Designing a nanobody against the nascent polypeptide-associated complex protein

The starting design is a 121-residue nanobody that sits across the helical and strand regions of its target, the nascent polypeptide-associated complex protein of Thermoplasma volcanium. All structures and changes in binding described here are computed, and none has been confirmed by measurement.

Target sequence: MIPGRMNSREMRRLMAQMGIKSTEMDDVKKVIFVGKEKDYVIENAQVTMIEAQGVKTFQVVGDFRETPKKQEGKKEETFPEDDIKLVMDQTGVAREKAIEALKAASGEPAQAILNLTQK

Starting design: QVQLVETGGGLVQPGGSLRLSCTASGFTLSFFQMHWVRQAPGKGLEWLSSIFYHPNRRSYADSVKGRFTISRDNAKNTLYLQMNSLQPDDTAVYFCARLELGPGGKFTMYWGQGTQVTVSS

The predicted pose of the binder on its target:
Amino acid sequence: MIPGRMNSREMRRLMAQMGIKSTEMDDVKKVIFVGKEKDYVIENAQVTMIEAQGVKTFQVVGDFRETPKKQEGKKEETFPEDDIKLVMDQTGVAREKAIEALKAASGEPAQAILNLTQK
Amino acid sequence: QVQLVETGGGLVQPGGSLRLSCTASGFTLSFFQMHWVRQAPGKGLEWLSSIFYHPNRRSYADSVKGRFTISRDNAKNTLYLQMNSLQPDDTAVYFCARLELGPGGKFTMYWGQGTQVTVSS
């Protein structure tokens, strides 16, 4: 017999010899693949884990999107609060403007203040 | 097109050795779990060995452990089965196979036409 297509009984028997076990991971709703340059996200995920001979493989089906690398939660506001307040106090600008100025000044409050007060 | 071509079978005396080759085309062999199975005359399919994408994880059926070695050459996109200490009950058609999980948890096997191994005095 040349197996081009195995019937379901033969397939189940072969999979049993291989020790194949599948598990639905019902509590997984989102999968994030962390890449070198960006992340890949699967929303509304249906995840099946397949184990064969101690090796785990995952099938993931869902809504695919790419996203820029996640920054740490405080990166956009990573400047010390004292520095932000200093810029605000010395220039009279709002918090958002002070943060923008600090970002443009590479985190240096003195330079941020100068940039905001020059004509 | 996914294609698998097994070669290297033949007639060998008990105690002898053979190396089977399986050349893959239409896909990169190292990205998939690959397997060797055989079918002896009048018998069902028997799983022999697996090799996994995660580096060099290899598994063997008890009936061939210590005698058979699975390997691959990624540059040649080729899977191998080194068979030593062959006995008459190793006589079979040998197939390499790619196992794939499809939608709904259904499995599909891709395999070639097989290569005949005959162990006889």

Numbering runs sequentially along each chain and follows no antibody scheme. The binder's H35, V37, W47, F107 and M109 cover a greasy helical patch made of target M11, L14, M15 and M18. CDR2 lies against target A52, Q53 and V55, while CDR3 also reaches target I20, I50 and Q59.

Trial 1 makes the replacements P55I, F107L and M109L. P55 has no steady partner, F107 rests on target M15, I20 and I50, and M109 touches target M11. In the model, these changes render the binder stickier toward the target, and all are carried forward. L107 trades target I20 for K21 and S22, while L109 spans target M11, L14, M15 and M18. Leucine may fit this nonpolar patch more fully, though no replacement can be credited alone.

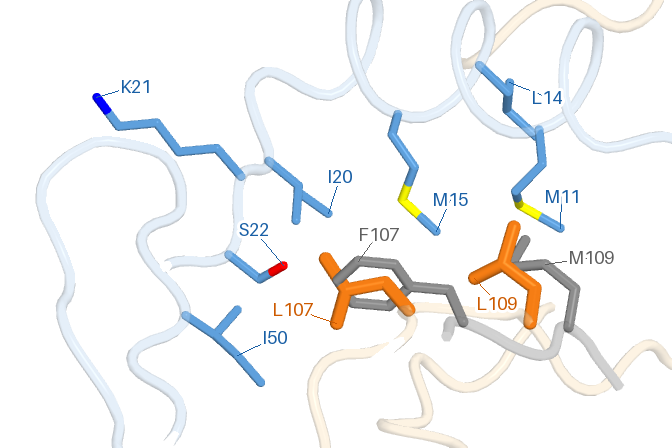
F107L and M109L near target M11, L14, M15 and S22, with old side chains gray, new ones orange and target residues blue. In every panel, a dashed line is a polar contact in that particular model; only those that persist from model to model count as bonds in the text.

Trial 2 tries H54S, L99Y and T108M. H54 grazes target V55, L99 lies against target M15 and I20, and T108 skims target M11 and M15. Swap these in and the design ends up a weaker predicted binder. S54 has no steady contact, M108 only brushes target M11, and Y99 exchanges target M15 for I50. The ring may be poorly shaped for leucine's place beside the helix.

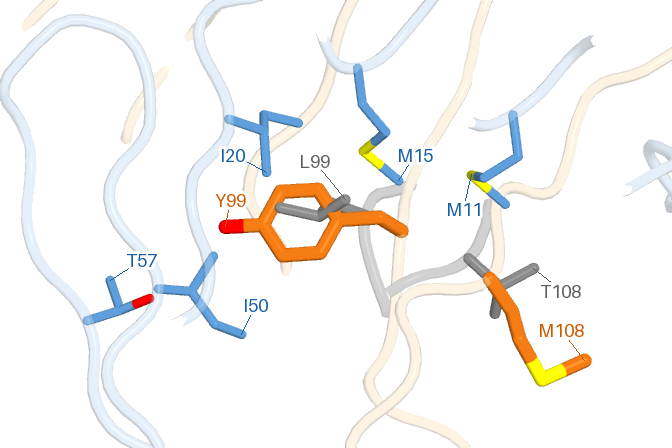
L99Y and T108M near target M11, M15, I20 and I50.

Trial 3 combines R57F, L99I and G104R. R57 touches target V55, L99 meets target M15 and I20, and G104 grazes target E24. According to the prediction, the set makes the binder worse at holding the target. F57 keeps target V55 and R104 finds no steady partner. I99 also gives up target M15 for I50, suggesting that shape matters here as well as greasiness.

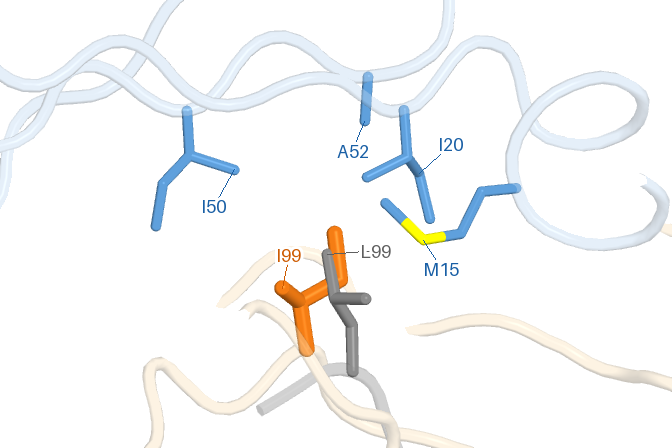
L99I near target M15, I20 and I50.

Trial 4 brings in H35T, R57W and L107E. H35 rests on target M18, R57 on target V55, and L107 on target M15, K21, S22 and I50. Introduced together, they give a predicted affinity that is severely compromised. The binder cannot be placed reliably, so there are no new contacts to read. Burying a charged glutamate beside methionine and isoleucine is one plausible cost.

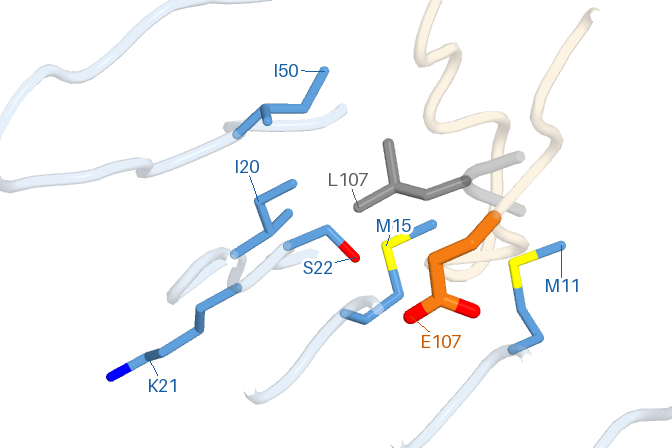
L107E near target M15, K21, S22 and I50.

Trial 5 tests Q33I, H35W and L109V. Q33 lightly touches target I20, I50, A52 and T57, H35 meets target M18, and L109 spans the helical patch. The computed binding outlook is likely negative. I33 grazes target M18 and A52, and W35 adds target M15, but V109 retains only target M11. Valine is probably too short to cover the patch.

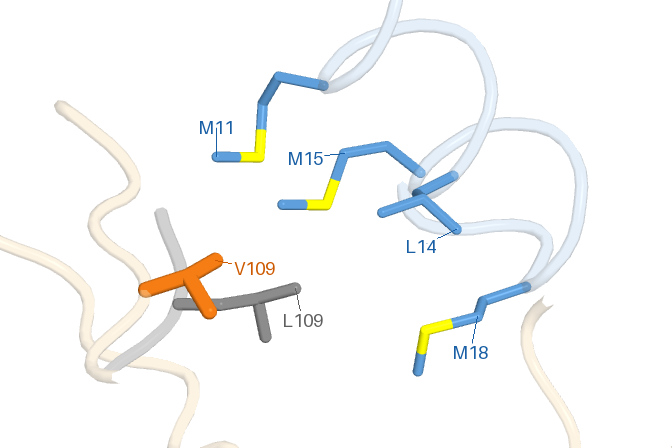
L109V near target M11, L14, M15 and M18.

Trial 6 makes G105H, K106N and T108E. G105 skims target S22, E24 and T48, K106 has no steady partner, and T108 brushes target M11 and M15. This binder is predicted to engage slightly less tightly than the best design so far. H105 hydrogen-bonds to target E24, Q46 and T48, E108 forms a salt bridge with target R5, and N106 stays free. The new polar bonds may not repay the cost of shedding water.

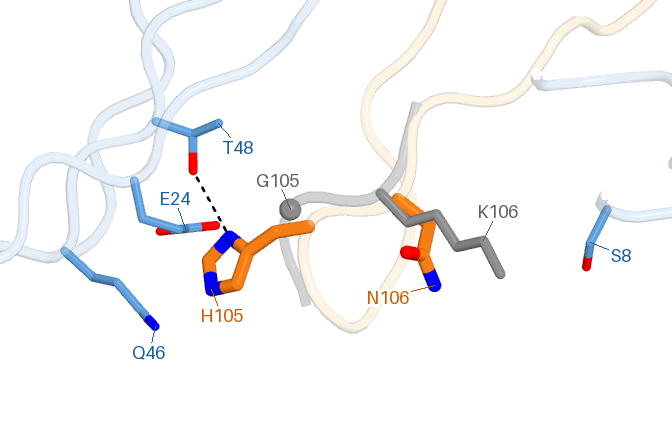
G105H and K106N near target E24, Q46 and T48.

Trial 7 tries H35L, Y53Q and G105Y. H35 touches target M18, Y53 leans on target T57, and G105 skims target S22, E24 and T48. As modelled, the replacements render the binder less sticky. L35 keeps target M18 and Y105 hydrogen-bonds to target Q46, but the binder's Q53 hardly reaches target T57. L109 also loses target M18, which may outweigh the added bond.

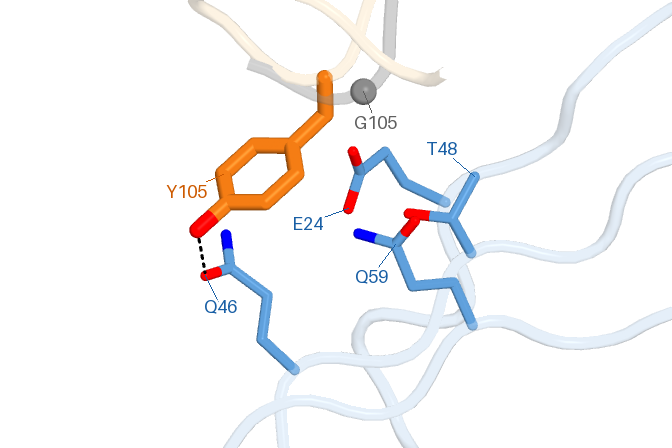
G105Y near target E24, Q46 and T48.

Trial 8 combines F52L, R57K and L101I. F52 lies against target A52 and Q53, R57 against target V55, and L101 against target T48, I50 and Q59. Swap these in and the design ends up a stronger predicted binder, becoming the best design so far. L52 adds target V55, K57 hydrogen-bonds to the backbone of target Q53, and I101 keeps target I50 and Q59. I55 now meets target V55 and Y53 hydrogen-bonds to target T57, so CDR2 may be seated more closely.

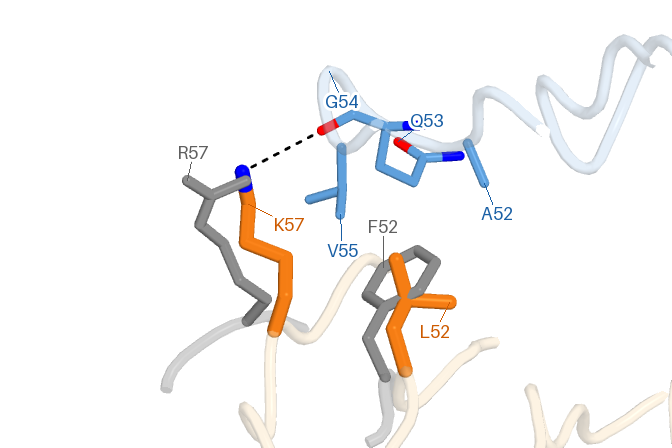
F52L and R57K near target A52, Q53 and V55.

Trial 9 tests H35I, K57L and I101L. H35 touches target M18, K57 bonds to the backbone of target Q53, and I101 meets target I50 and Q59. The prediction is that these make the binder worse at holding the target. I35 and L101 keep the same partners, while L57 touches target Q53 without the bond. L45 loses target R13 and L14, so a looser grip on the helix may contribute.

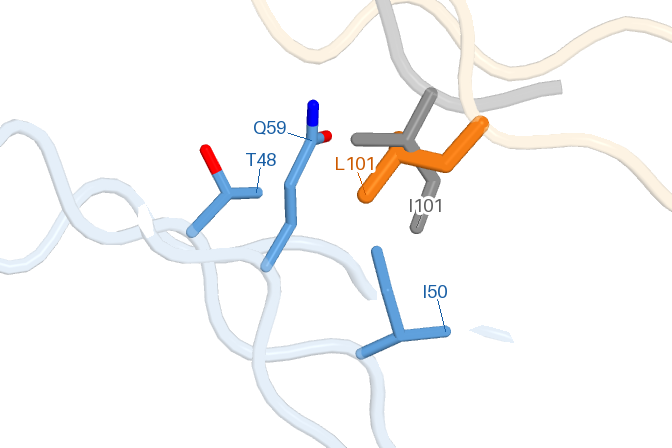
I101L near target T48, I50 and Q59.

Trial 10 brings in Q33D, L52R and Y53G. Q33 grazes target I20, I50 and A52, L52 covers target A52, Q53 and V55, and Y53 bonds to target T57. Together they give a computed affinity that is compromised. R52 hydrogen-bonds to target T57 and the backbone of target A52 and V55, while D33 and G53 lack steady contacts. Charged groups may be costly beside this largely nonpolar surface.

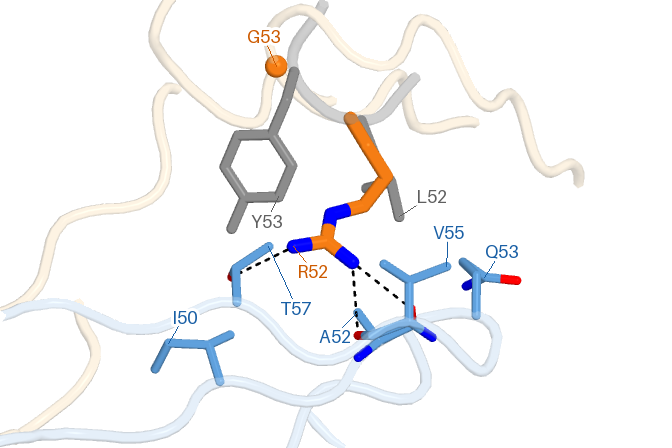
L52R and Y53G near target A52, Q53, V55 and T57.

Trial 11 makes L52F, L107V and L109Y. L52 covers target A52, Q53 and V55, L107 touches target M15 and S22, and L109 spans the helical patch. The predicted outlook for binding is likely negative. F52 keeps the same partners, but V107 loses target S22 and Y109 loses target L14 and M15. Poorer coverage is a likely cause, along with the loss of the hydrogen bonds from binder Y53 and K57.

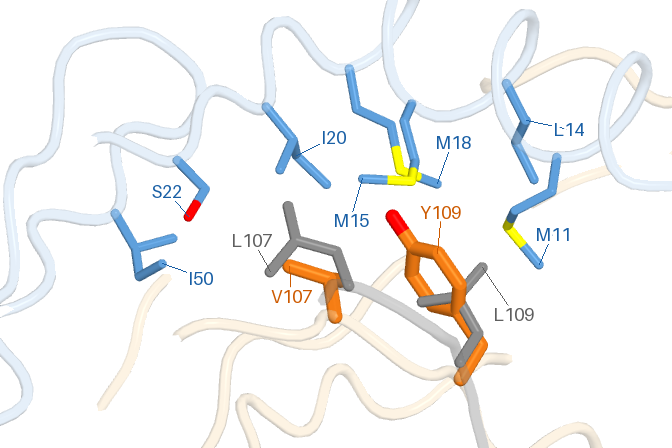
L109Y and L107V near target M11, L14, M15, M18 and S22.

Trial 12 tries N56S, K57L and P103L. Of the old residues, only K57 has a steady contact, its bond to the backbone of target Q53. This binder is expected to engage about as tightly as the best design so far, which stays unchanged. S56 and L103 remain free, and L57 merely brushes target Q53 and V55. The lysine's bond therefore seems dispensable here.

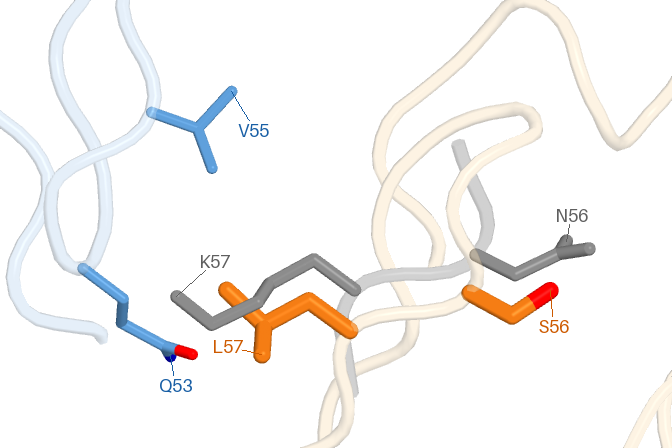
K57L and N56S near target Q53 and V55.

Trial 13 combines F32Y, Y53P and L107F. F32 has no steady partner, Y53 bonds to target T57, and L107 touches target M15 and S22. In the calculation, they render the binder less sticky. Y32 and P53 make no lasting contact, and F107 leaves target S22 to lie on M11, M15 and I20. L45 loses target M6 and R13, so the larger ring may shift the binder, though its effect is not isolated.

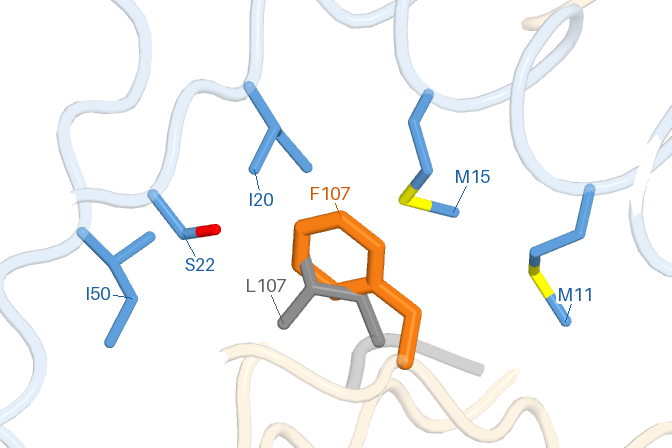
L107F near target M11, M15, I20 and S22.

Trial 14 tests L99M, G104N and L107H. L99 rests on target M15 and I20, G104 skims target E24 and Q46, and L107 meets target M15 and S22. With these swapped in, the design ends up a weaker predicted binder. M99 keeps its partners, N104 hydrogen-bonds to target Q46, and H107 bonds to target S22 while trading M15 for I50. A polar ring seems a poor substitute for leucine beside methionine.

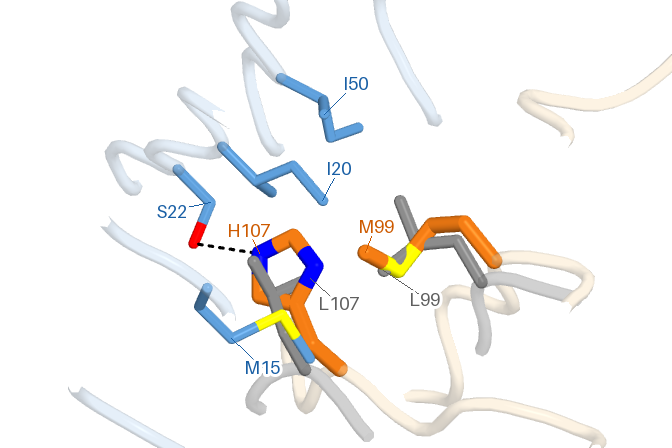
L107H and L99M near target M15, I20, S22 and I50.

Trial 15 brings in S59L, I101T and G104Y. S59 touches target Q53, I101 meets target I50 and Q59, and G104 skims target E24 and Q46. According to the prediction, the binder becomes worse at holding the target. L59 keeps its partner, T101 retains target I50 and hydrogen-bonds to target Q59, and Y104 makes only glancing contacts. L52 loses target A52 and Q53, so a disturbed CDR2 may contribute.

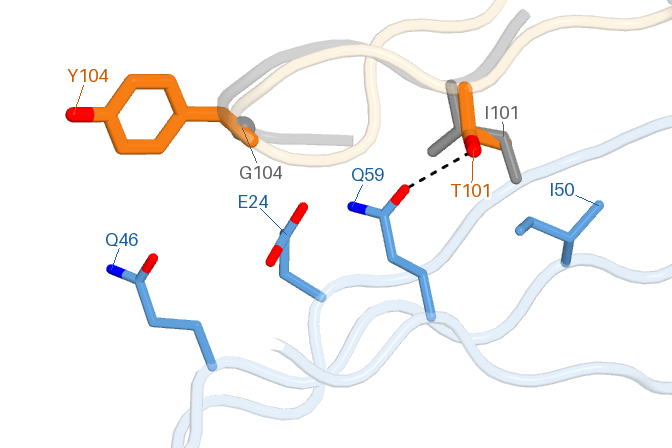
I101T and G104Y near target E24, Q46, I50 and Q59.

Trial 16 makes H35W, K57L and I101T. H35 touches target M18, K57 bonds to target Q53, and I101 meets target I50 and Q59. Introduced into the binder, they give a modelled affinity that is greatly reduced. W35 spreads over target L14, M15 and M18, L57 touches target V55, and T101 trades target I50 for T48 while bonding to target Q59. L45 and L52 both lose contacts, hinting that bulky tryptophan props the surfaces apart.

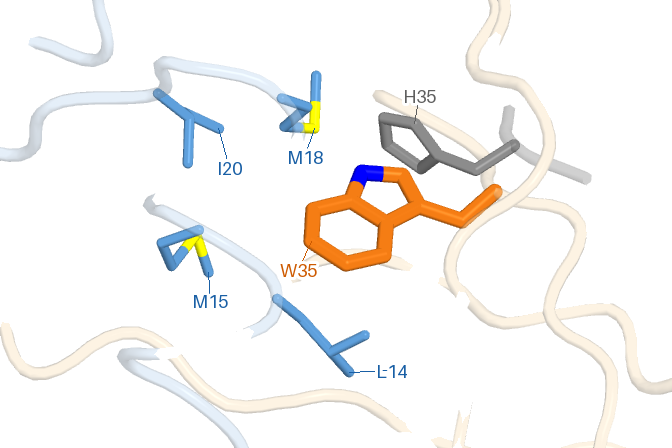
H35W near target L14, M15 and M18.

Trial 17 tries Q33F, I55Y and I101Y. Q33 grazes target I20, I50 and A52, I55 touches target V55, and I101 meets target I50 and Q59. The computed outlook for binding is likely negative. F33 settles on target I50, A52 and T57, both tyrosines keep the old partners, and Y101 adds a hydrogen bond to target T57. Binder L52, S59 and W111 lose contacts, perhaps because the rings crowd the interface.

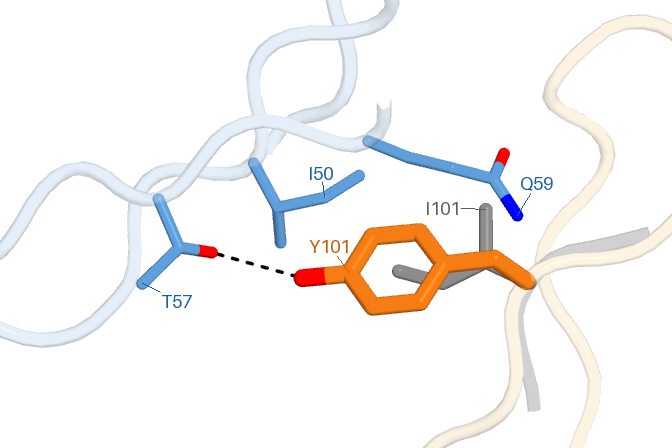
I101Y near target I50, T57 and Q59.

Trial 18 combines S59Q, G104K and L107G. S59 touches target Q53, G104 skims target E24 and Q46, and L107 rests on target M15 and S22. This binder is predicted to engage far less tightly than the best design so far. The new glutamine keeps target Q53 and K104 makes a backbone hydrogen bond to target E24, but G107 scarcely reaches target M11 and M15. L99 loses target M15 too, so removing the leucine probably leaves a hollow.

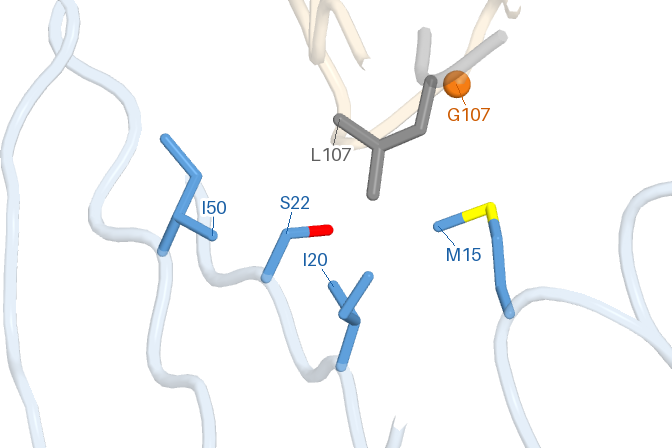
L107G near target M15, I20, S22 and I50.

Trial 19 tests L29I, Y53P and T108S. L29 has no steady partner, Y53 bonds to target T57, and T108 brushes target M11 and M15. In the model, these render the binder stickier, and they are kept. I29 and S108 behave like their predecessors, and P53 gives up target T57, so their own contacts do not explain the gain. The loops may settle differently, since R58 gains a backbone hydrogen bond to target Q53, and I101 gains one to target Q59 while reaching target T48.

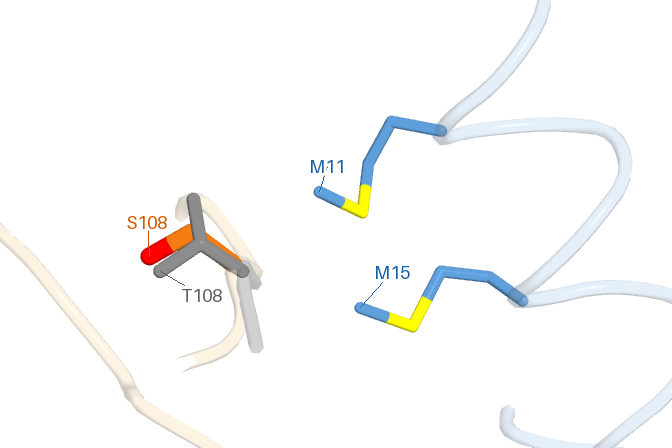
T108S near target M11 and M15.

The best design overall comes from trial 19 and carries L29I, F52L, Y53P, P55I, R57K, L101I, F107L, T108S and M109L. It is predicted to bind far better than the starting design, with moderate confidence in its modelled interface.

Final design: QVQLVETGGGLVQPGGSLRLSCTASGFTISFFQMHWVRQAPGKGLEWLSSILPHINKRSYADSVKGRFTISRDNAKNTLYLQMNSLQPDDTAVYFCARLEIGPGGKLSLYWGQGTQVTVSS

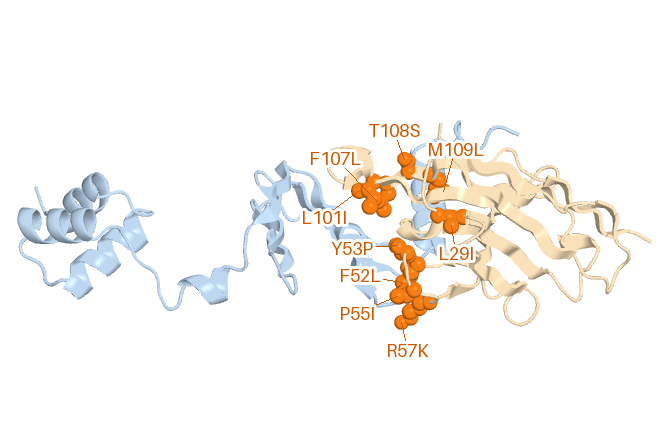
The final complex, with the target pale blue, the binder pale orange and side chains that differ from the start as orange spheres.

The predictions favor medium-sized aliphatic side chains against this target's methionine-rich helix and neighboring strands. In the binder, that means L109 across target M11, M15 and M18, L107 on target M15 and S22, L99 on target M15 and I20, and I101 on target T48, I50 and Q59. They also favor keeping H35 against target M18, with framework L45, W47 and W111 supporting the helix contact. In CDR2, they favor L52 beside target Q53 and V55, flanked by hydrogen bonds to target Q53, while binder positions 53 and 57 allow some latitude.

Because the replacements come in groups, these preferences are inferences. The predictions argue against shrinking, charging or adding a ring at binder position 107, against valine or tyrosine at 109, and against large rings at 35, 99 and 101. Designs that replace binder G104 or G105 fare worse even when they add hydrogen bonds, so a close nonpolar fit appears to matter more than extra polar contacts at the rim.